# Side-chain substitutions in a minibinder against peptide deformylase

Peptide deformylase is the bacterial enzyme that removes the formyl group from the first methionine of new proteins. The site examined here comprised a strand edge, an adjacent helix and the surrounding loops.

Target sequence: MYLIHRPSERYPQAPEMDPTLMINPSFEPLSETQEKDWEGCLSIPGIRAKVPRYTQIKVSYTDTLGKLVEQTLDGFVARVFQHEYDHLDGLVYLDRVENNRDIISEQEFAKE

Starting minibinder, 68 residues: QPLLSLEELARALYRKYRVRPEDVDVFAGSLAIKPPRGRRIILLNLVSEEDAREFIRHMKRVVREAEQ

Folding the sequences together gives this model.
Amino acid sequence: MYLIHRPSERYPQAPEMDPTLMINPSFEPLSETQEKDWEGCLSIPGIRAKVPRYTQIKVSYTDTLGKLVEQTLDGFVARVFQHEYDHLDGLVYLDRVENNRDIISEQEFAKE
Amino acid sequence: QPLLSLEELARALYRKYRVRPEDVDVFAGSLAIKPPRGRRIILLNLVSEEDAREFIRHMKRVVREAEQ
């Protein structure tokens, strides 16, 4: 059960991948390397922030057929997974911002 | 290889997991879904952000129709 599509124009650097439904996912970092990059959320309009995320992770989940799957994600896809994973624990990306200087308005972000 | 339209996906998620619009968060065309019954779901790289908004509209419609 998949939709094949490119990510939105807000994130034009996103790699093309098949939609993947992950039931009861978990992950662990495959290295300690983290990178900061811009994130936003539809439920928190008007704001963008730079958030540190692990650059490479191993994800474990149950697929739609009930099979356990392990998969390595890196780069932007790993960032997206970690963003969504936090929501499952009641966290938003703003909870991981390291410095108030890393938060800007959407209006200011659009000037870049 | 999509087998479902956005509307069909919304209906399937409601039918199987009782997913409602308020259970969903969207980032970069991906969804985090935490329905009240304890399932934890990530749908990675679903659609564009435009289509994610449309998907949420379908979810609202599905819930309204099912609860009439």

The binder's third strand paired with the backbone of target T20, M22 and N24, while its first two strands lay against the target helix bearing V80, E84 and L88. All structures and binding outcomes described here were predicted, not measured. Each trial modified the current lead, the best binder up to that point, and its substitutions were kept only if it improved on that lead.

## L44Q

Binder L44, in the third strand, packed against target M17, M22, V77, V80 and F81. In the L44Q variant, predicted binding was about as strong as in the starting design. Glutamine kept the backbone pairing with target T20 and hydrogen-bonded to the V77 backbone, perhaps offsetting lost hydrophobic contact.

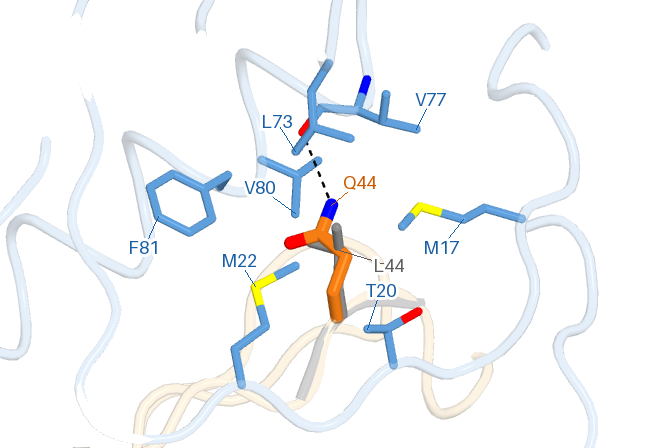
L44Q near target M17, M22 and V77, with the old side chain gray, the new one orange and target residues blue. Throughout, dashed lines are the polar contacts of just the one model drawn; the discussion ignores those that don't recur across predictions.

## L6E + S30D

Binder L6 had no steady target contact, whereas S30, in the second strand, rested on target E84. Prediction placed L6E + S30D below the current lead. No reliable binding pose emerged. An aspartate beside E84 may have been repelled, although L6E could also have disturbed the binder's first helix.

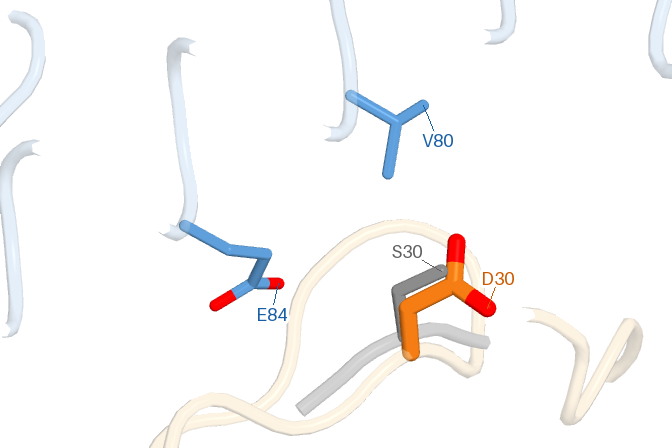
S30D beside target V80 and E84.

## I41L + N45P

Binder I41 touched target L21, and the loop residue N45 touched target M17. For I41L + N45P, the computed verdict was unfavorable. The binder could not be placed with confidence. Proline may have distorted the exit from the pairing strand, but neither substitution was tested alone.

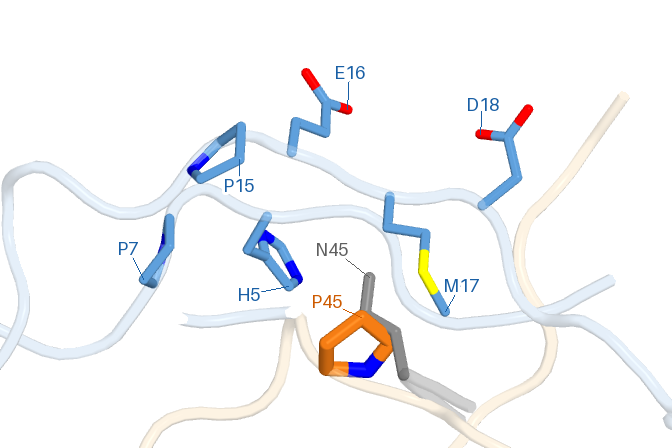
N45P near target H5, P15 and M17.

## P2I + K34F

Binder P2 made no lasting contact, while K34 lay against target L88 and hydrogen-bonded to its backbone. The P2I + K34F variant was predicted to bind about as well as the current lead. Phenylalanine covered target H87 and L88, apparently trading a hydrogen bond for comparable packing.

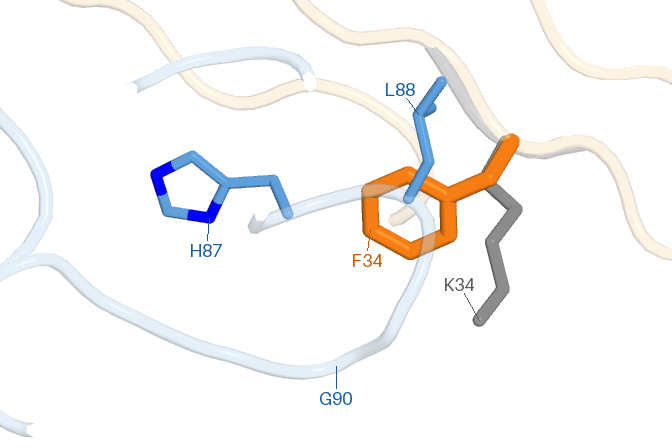
K34F beside target H87 and L88.

## A28M + I41K

Binder A28 sat in a loop against target Y11 and F76, and I41 lay on target L21. Modelling ranked A28M + I41K below the current lead. The complex had no dependable arrangement. Methionine may have crowded the aromatic pair, or lysine may have suited the nonpolar L21 poorly.

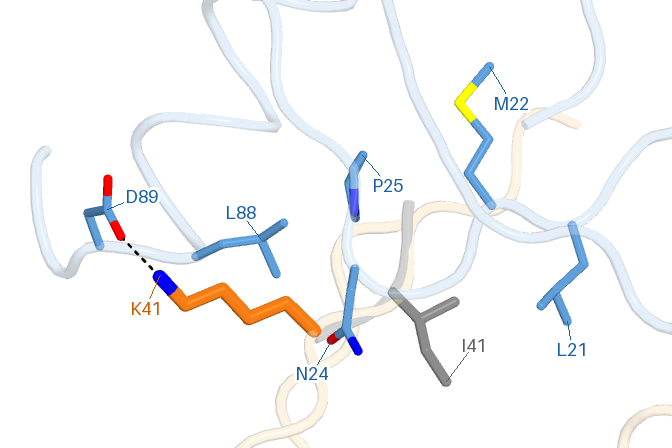
I41K near target L21 and M22.

## D25H

Binder D25, in the first strand, hydrogen-bonded to target S43 and H87 but lay near the like-charged E84. For D25H, the predicted verdict was favorable, and the variant became the current lead. Histidine packed against target H87, and binder F27 and N45 gained contacts with target G40 and H5, respectively. Relief of charge repulsion plausibly outweighed the lost hydrogen bonds.

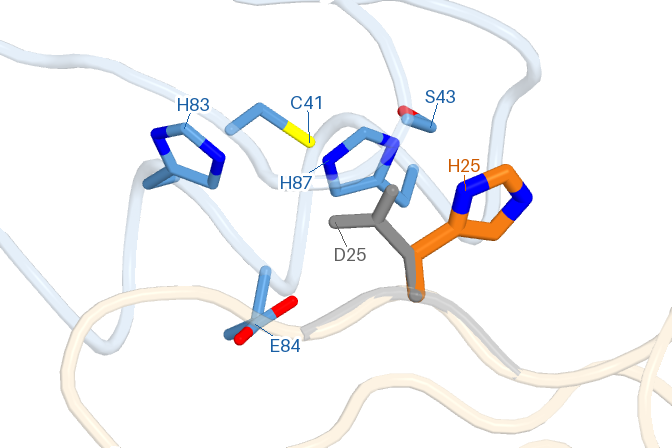
D25H among target S43, E84 and H87.

## L3M + E50A

Binder L3 grazed target Y2, and E50, in the second helix, had no steady partner. In the L3M + E50A variant, expected binding roughly matched the current lead. Methionine packed against Y2 and made a backbone hydrogen bond to it, but binder N45 lost its bond to target H5, possibly cancelling the gain.

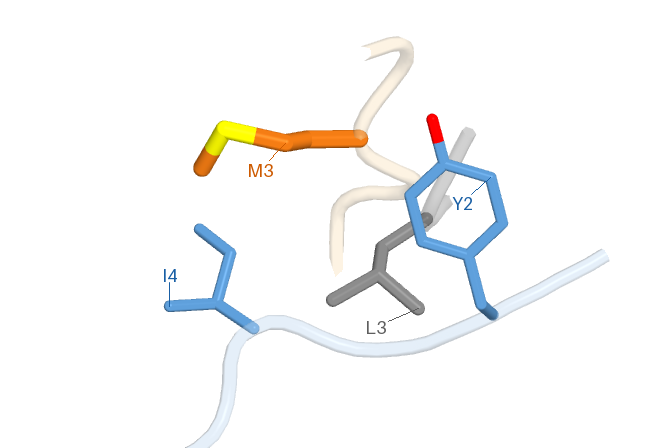
L3M near target Y2 and I4, with the old binder laid onto the new pose.

## F27L + L46M

Binder F27, in the first strand, contacted target Y11, E39, G40, V80 and H83, while L46 touched target L3. Prediction put F27L + L46M below the current lead. Leucine at 27 retained packing only with V80 and H83, methionine made glancing contacts, and binder E49 lost its salt bridge to target R10. Uncompensated loss of packing was a likely contributor.

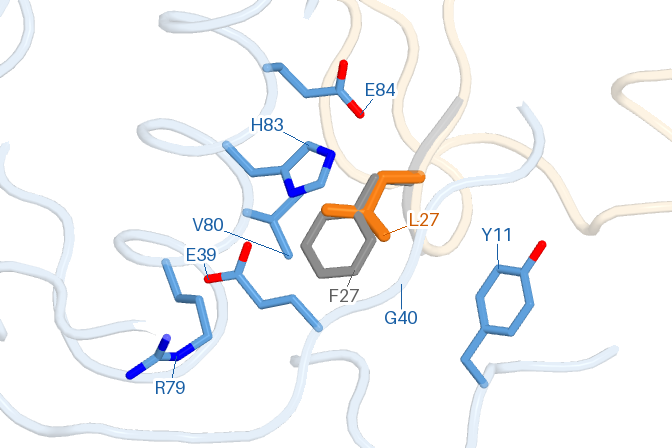
F27L among target Y11, E39, V80 and H83.

## R39V + N45G

Binder R39 leaned on target I23, and N45 hydrogen-bonded to target H5 and the M17 backbone. The computed verdict on R39V + N45G was favorable, and both substitutions were carried forward. The new residues only brushed the target, so the contacts did not explain the gain. Altered loop geometry at either end of the pairing strand may have helped.

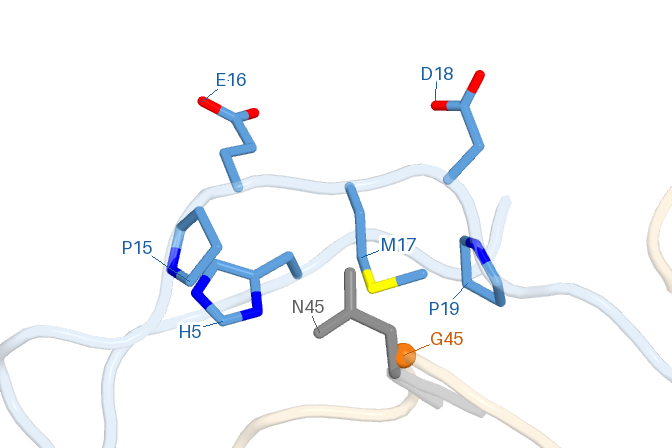
N45G near target H5, M17 and P19.

## H25D

Binder H25 packed against and hydrogen-bonded to target H87. With the reversion H25D, predicted binding was weaker than in the current lead. Aspartate regained its bond to target S43 and still touched H87. The result supported the inference that an acid at this position cost more than its hydrogen bonding returned.

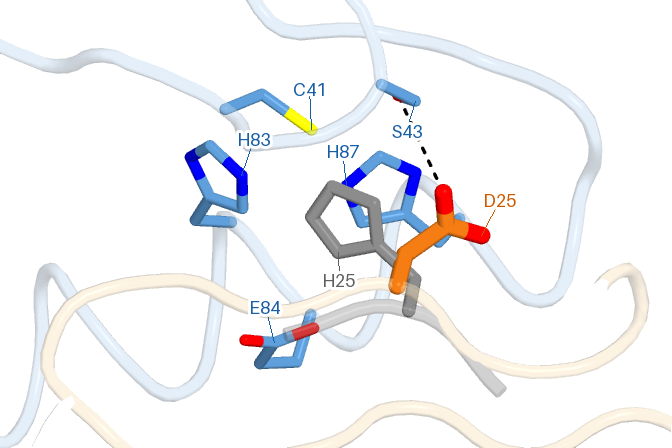
H25D among target S43, E84 and H87.

## R37G + L46F

Of these two binder loop residues, R37 had no stable contact and L46 skimmed target L3. Modelling placed R37G + L46F above the current lead, which it replaced. Glycine stayed off the interface and phenylalanine only grazed target I4, leaving the improvement unexplained and attributable to neither substitution alone.

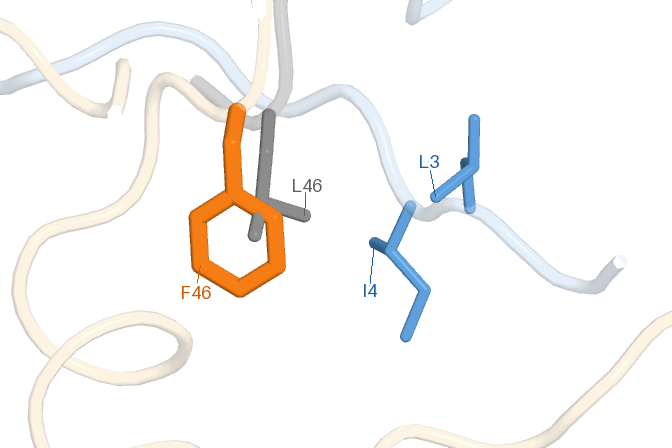
L46F near target L3 and I4.

## L44Q revisited

Binder L44 still occupied the patch formed by target M17, M22, V77, V80 and F81. For L44Q, the predicted verdict was again neutral. Glutamine kept only the M22 contact and the backbone pairing with target T20, suggesting that extensive hydrophobic packing was dispensable at this position.

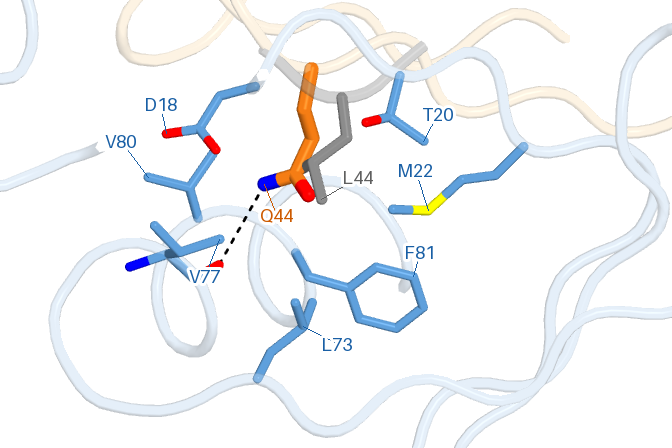
L44Q near target T20, M22 and V77.

## F27Y + I33Y

Binder F27 lay between target Y11, E39, G40, V80 and H83, and I33 lightly touched target L88. The F27Y + I33Y variant was predicted to bind far more weakly than the current lead. Both tyrosines preserved those contacts, but binder I41 and L43 lost their packing with target L21 and L3, respectively. A poorly accommodated hydroxyl at 27 or added bulk at 33 may have shifted the sheet.

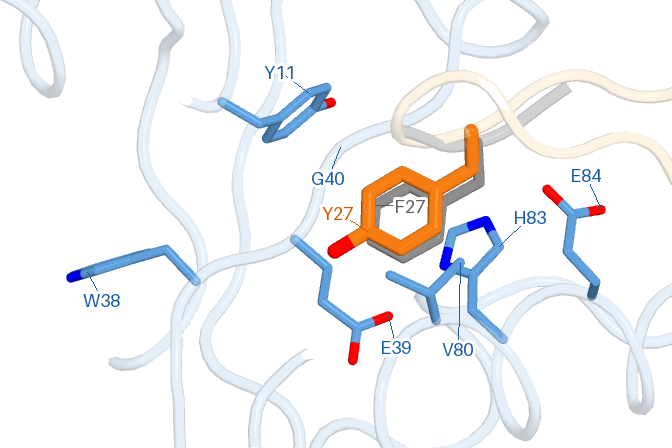
F27Y among target Y11, E39 and H83.

## R40P

Binder R40 paired with the backbone of target N24, packed against L88 and formed a salt bridge with D89. Prediction ranked R40P far below the current lead. No credible pose was found. Proline lacks both an amide hydrogen and a charge, so it probably disrupted strand pairing and the salt bridge together.

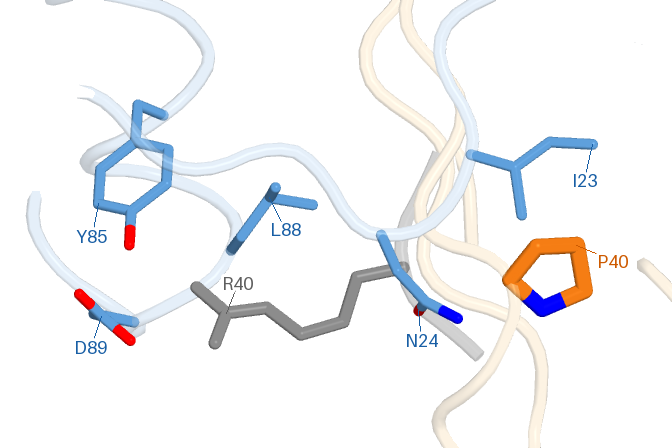
R40P near target N24, L88 and D89, with the variant laid onto the earlier design's pose.

## L31A + F46V

Binder L31 and F46 made marginal contact with target E84 and I4, respectively. For L31A + F46V, the computed verdict was neutral. The alanine backbone hydrogen-bonded to E84, while valine had no persistent contact. The ring at 46 seemed unnecessary in this background, unless L31A masked its loss.

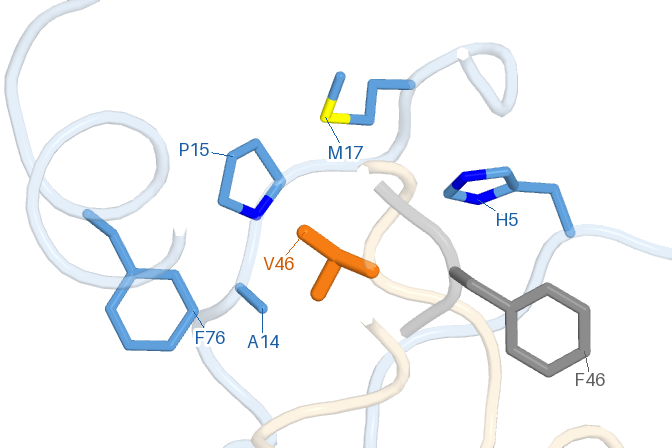
F46V near target H5, M17 and F76, with the old binder laid onto the new pose.

## H25D + V39R

Binder H25 touched target C41 and hydrogen-bonded to H87, while V39 brushed target I23 and N24. In the H25D + V39R variant, modelled binding was weaker than in the current lead. Arginine recovered its packing with I23, but aspartate lost the C41 contact and the H87 bond. Given its earlier effect alone, H25D could have accounted for the decline.

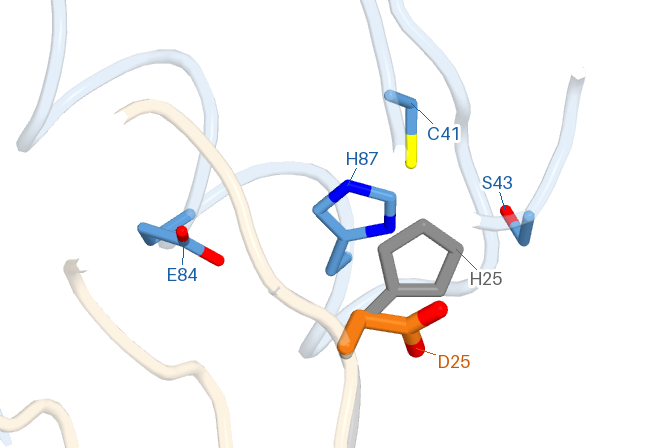
H25D beside target C41, E84 and H87.

## L3P + F27E

Binder L3 rested on target M1, and F27 spanned target Y11, E39, G40, V80 and H83. Modelling placed L3P + F27E about level with the current lead. Proline touched target Y2, while glutamate packed against target C41, H83 and E84 and hydrogen-bonded to the L42 backbone. These alternative contacts may have compensated for the ring, despite the acidic surroundings.

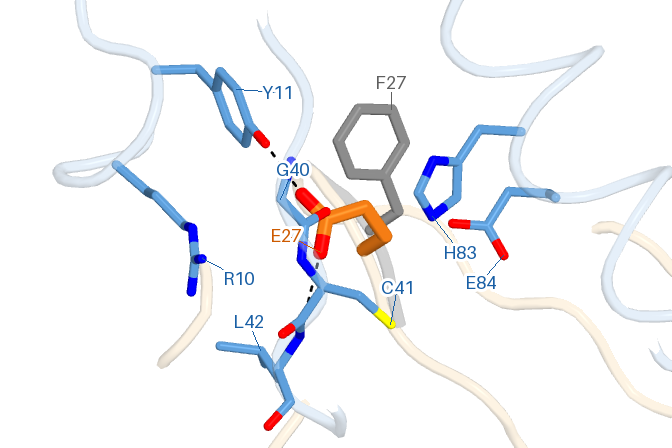
F27E among target C41, L42, H83 and E84.

## F27L

Binder F27, whose ring reached target E39, G40 and V80, was next replaced on its own. For F27L, the predicted verdict was unfavorable. Leucine touched target Y11, H83 and E84 but lost the other three, and binder A28 parted from target F76. It apparently offered neither the reach of phenylalanine nor the hydrogen bond of glutamate.

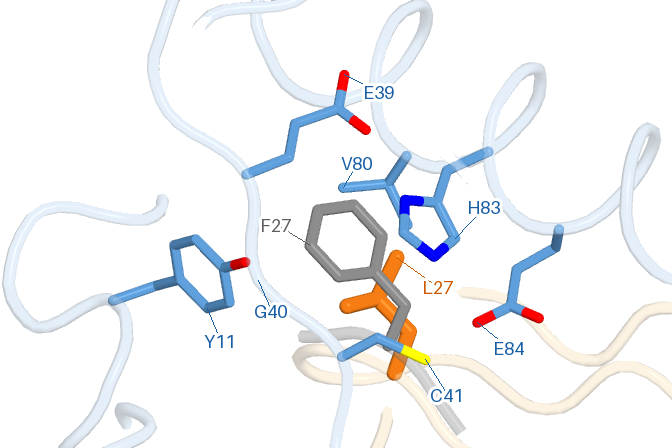
F27L among target Y11, G40, V80 and H83.

## S5W + G45Q

Binder S5, in the first helix, scarcely reached target Y2, and the G45 backbone hydrogen-bonded to target H5. The S5W + G45Q variant was predicted to bind more strongly than the current lead and was retained. Tryptophan spread across target M1, Y2 and L3, glutamine met target P19, and the binder F46 backbone now bonded to H5. Broader burial of the target's N-terminal segment was a plausible cause, although neither substitution was isolated.

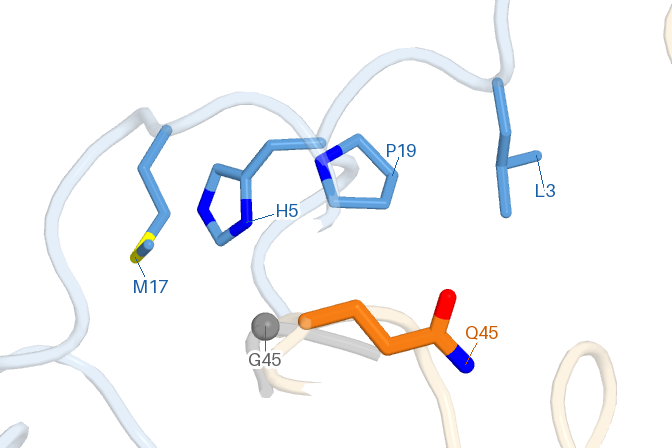
G45Q near target H5, M17 and P19.

## The resulting design and the target's preferences

The best design overall carried S5W + D25H + R37G + R39V + N45Q + L46F. It ranked far above the start in prediction, with an interface modelled at moderate confidence. Binder F46, previously peripheral, now packed against target H5, A14, P15, M17, F76, V77 and V80.

Final sequence: QPLLWLEELARALYRKYRVRPEDVHVFAGSLAIKPPGGVRIILLQFVSEEDAREFIRHMKRVVREAEQ

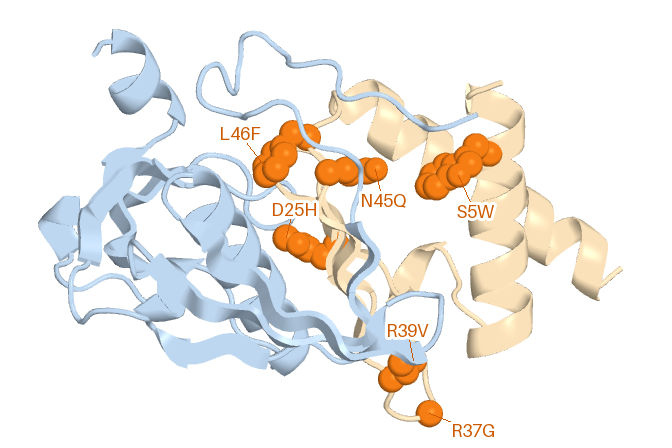
The final complex, with the target pale blue, the binder pale orange and side chains that differ from the start as orange spheres.

The predictions favored a binder strand, positions 40 to 44, paired with the edge of the target. Binder R40 supplied backbone hydrogen bonds and a charge complementary to target D89, while nonpolar I41, I42 and L43 covered target L21, M22 and the neighboring helix. Position 44 accepted leucine or glutamine. Beside the target helix, histidine was preferred to aspartate at binder position 25 and phenylalanine to leucine at 27, where glutamate was tolerated alongside L3P. Aromatic residues at binder positions 5 and 46 extended the interface over the target's N-terminal region, although each arrived with a second substitution.

The clearest choices to avoid in the binder were proline at 40, aspartate at 25 and leucine at 27. The predictions also disfavored L6E + S30D, I41L + N45P, A28M + I41K and especially F27Y + I33Y, without showing which member of each pair was responsible.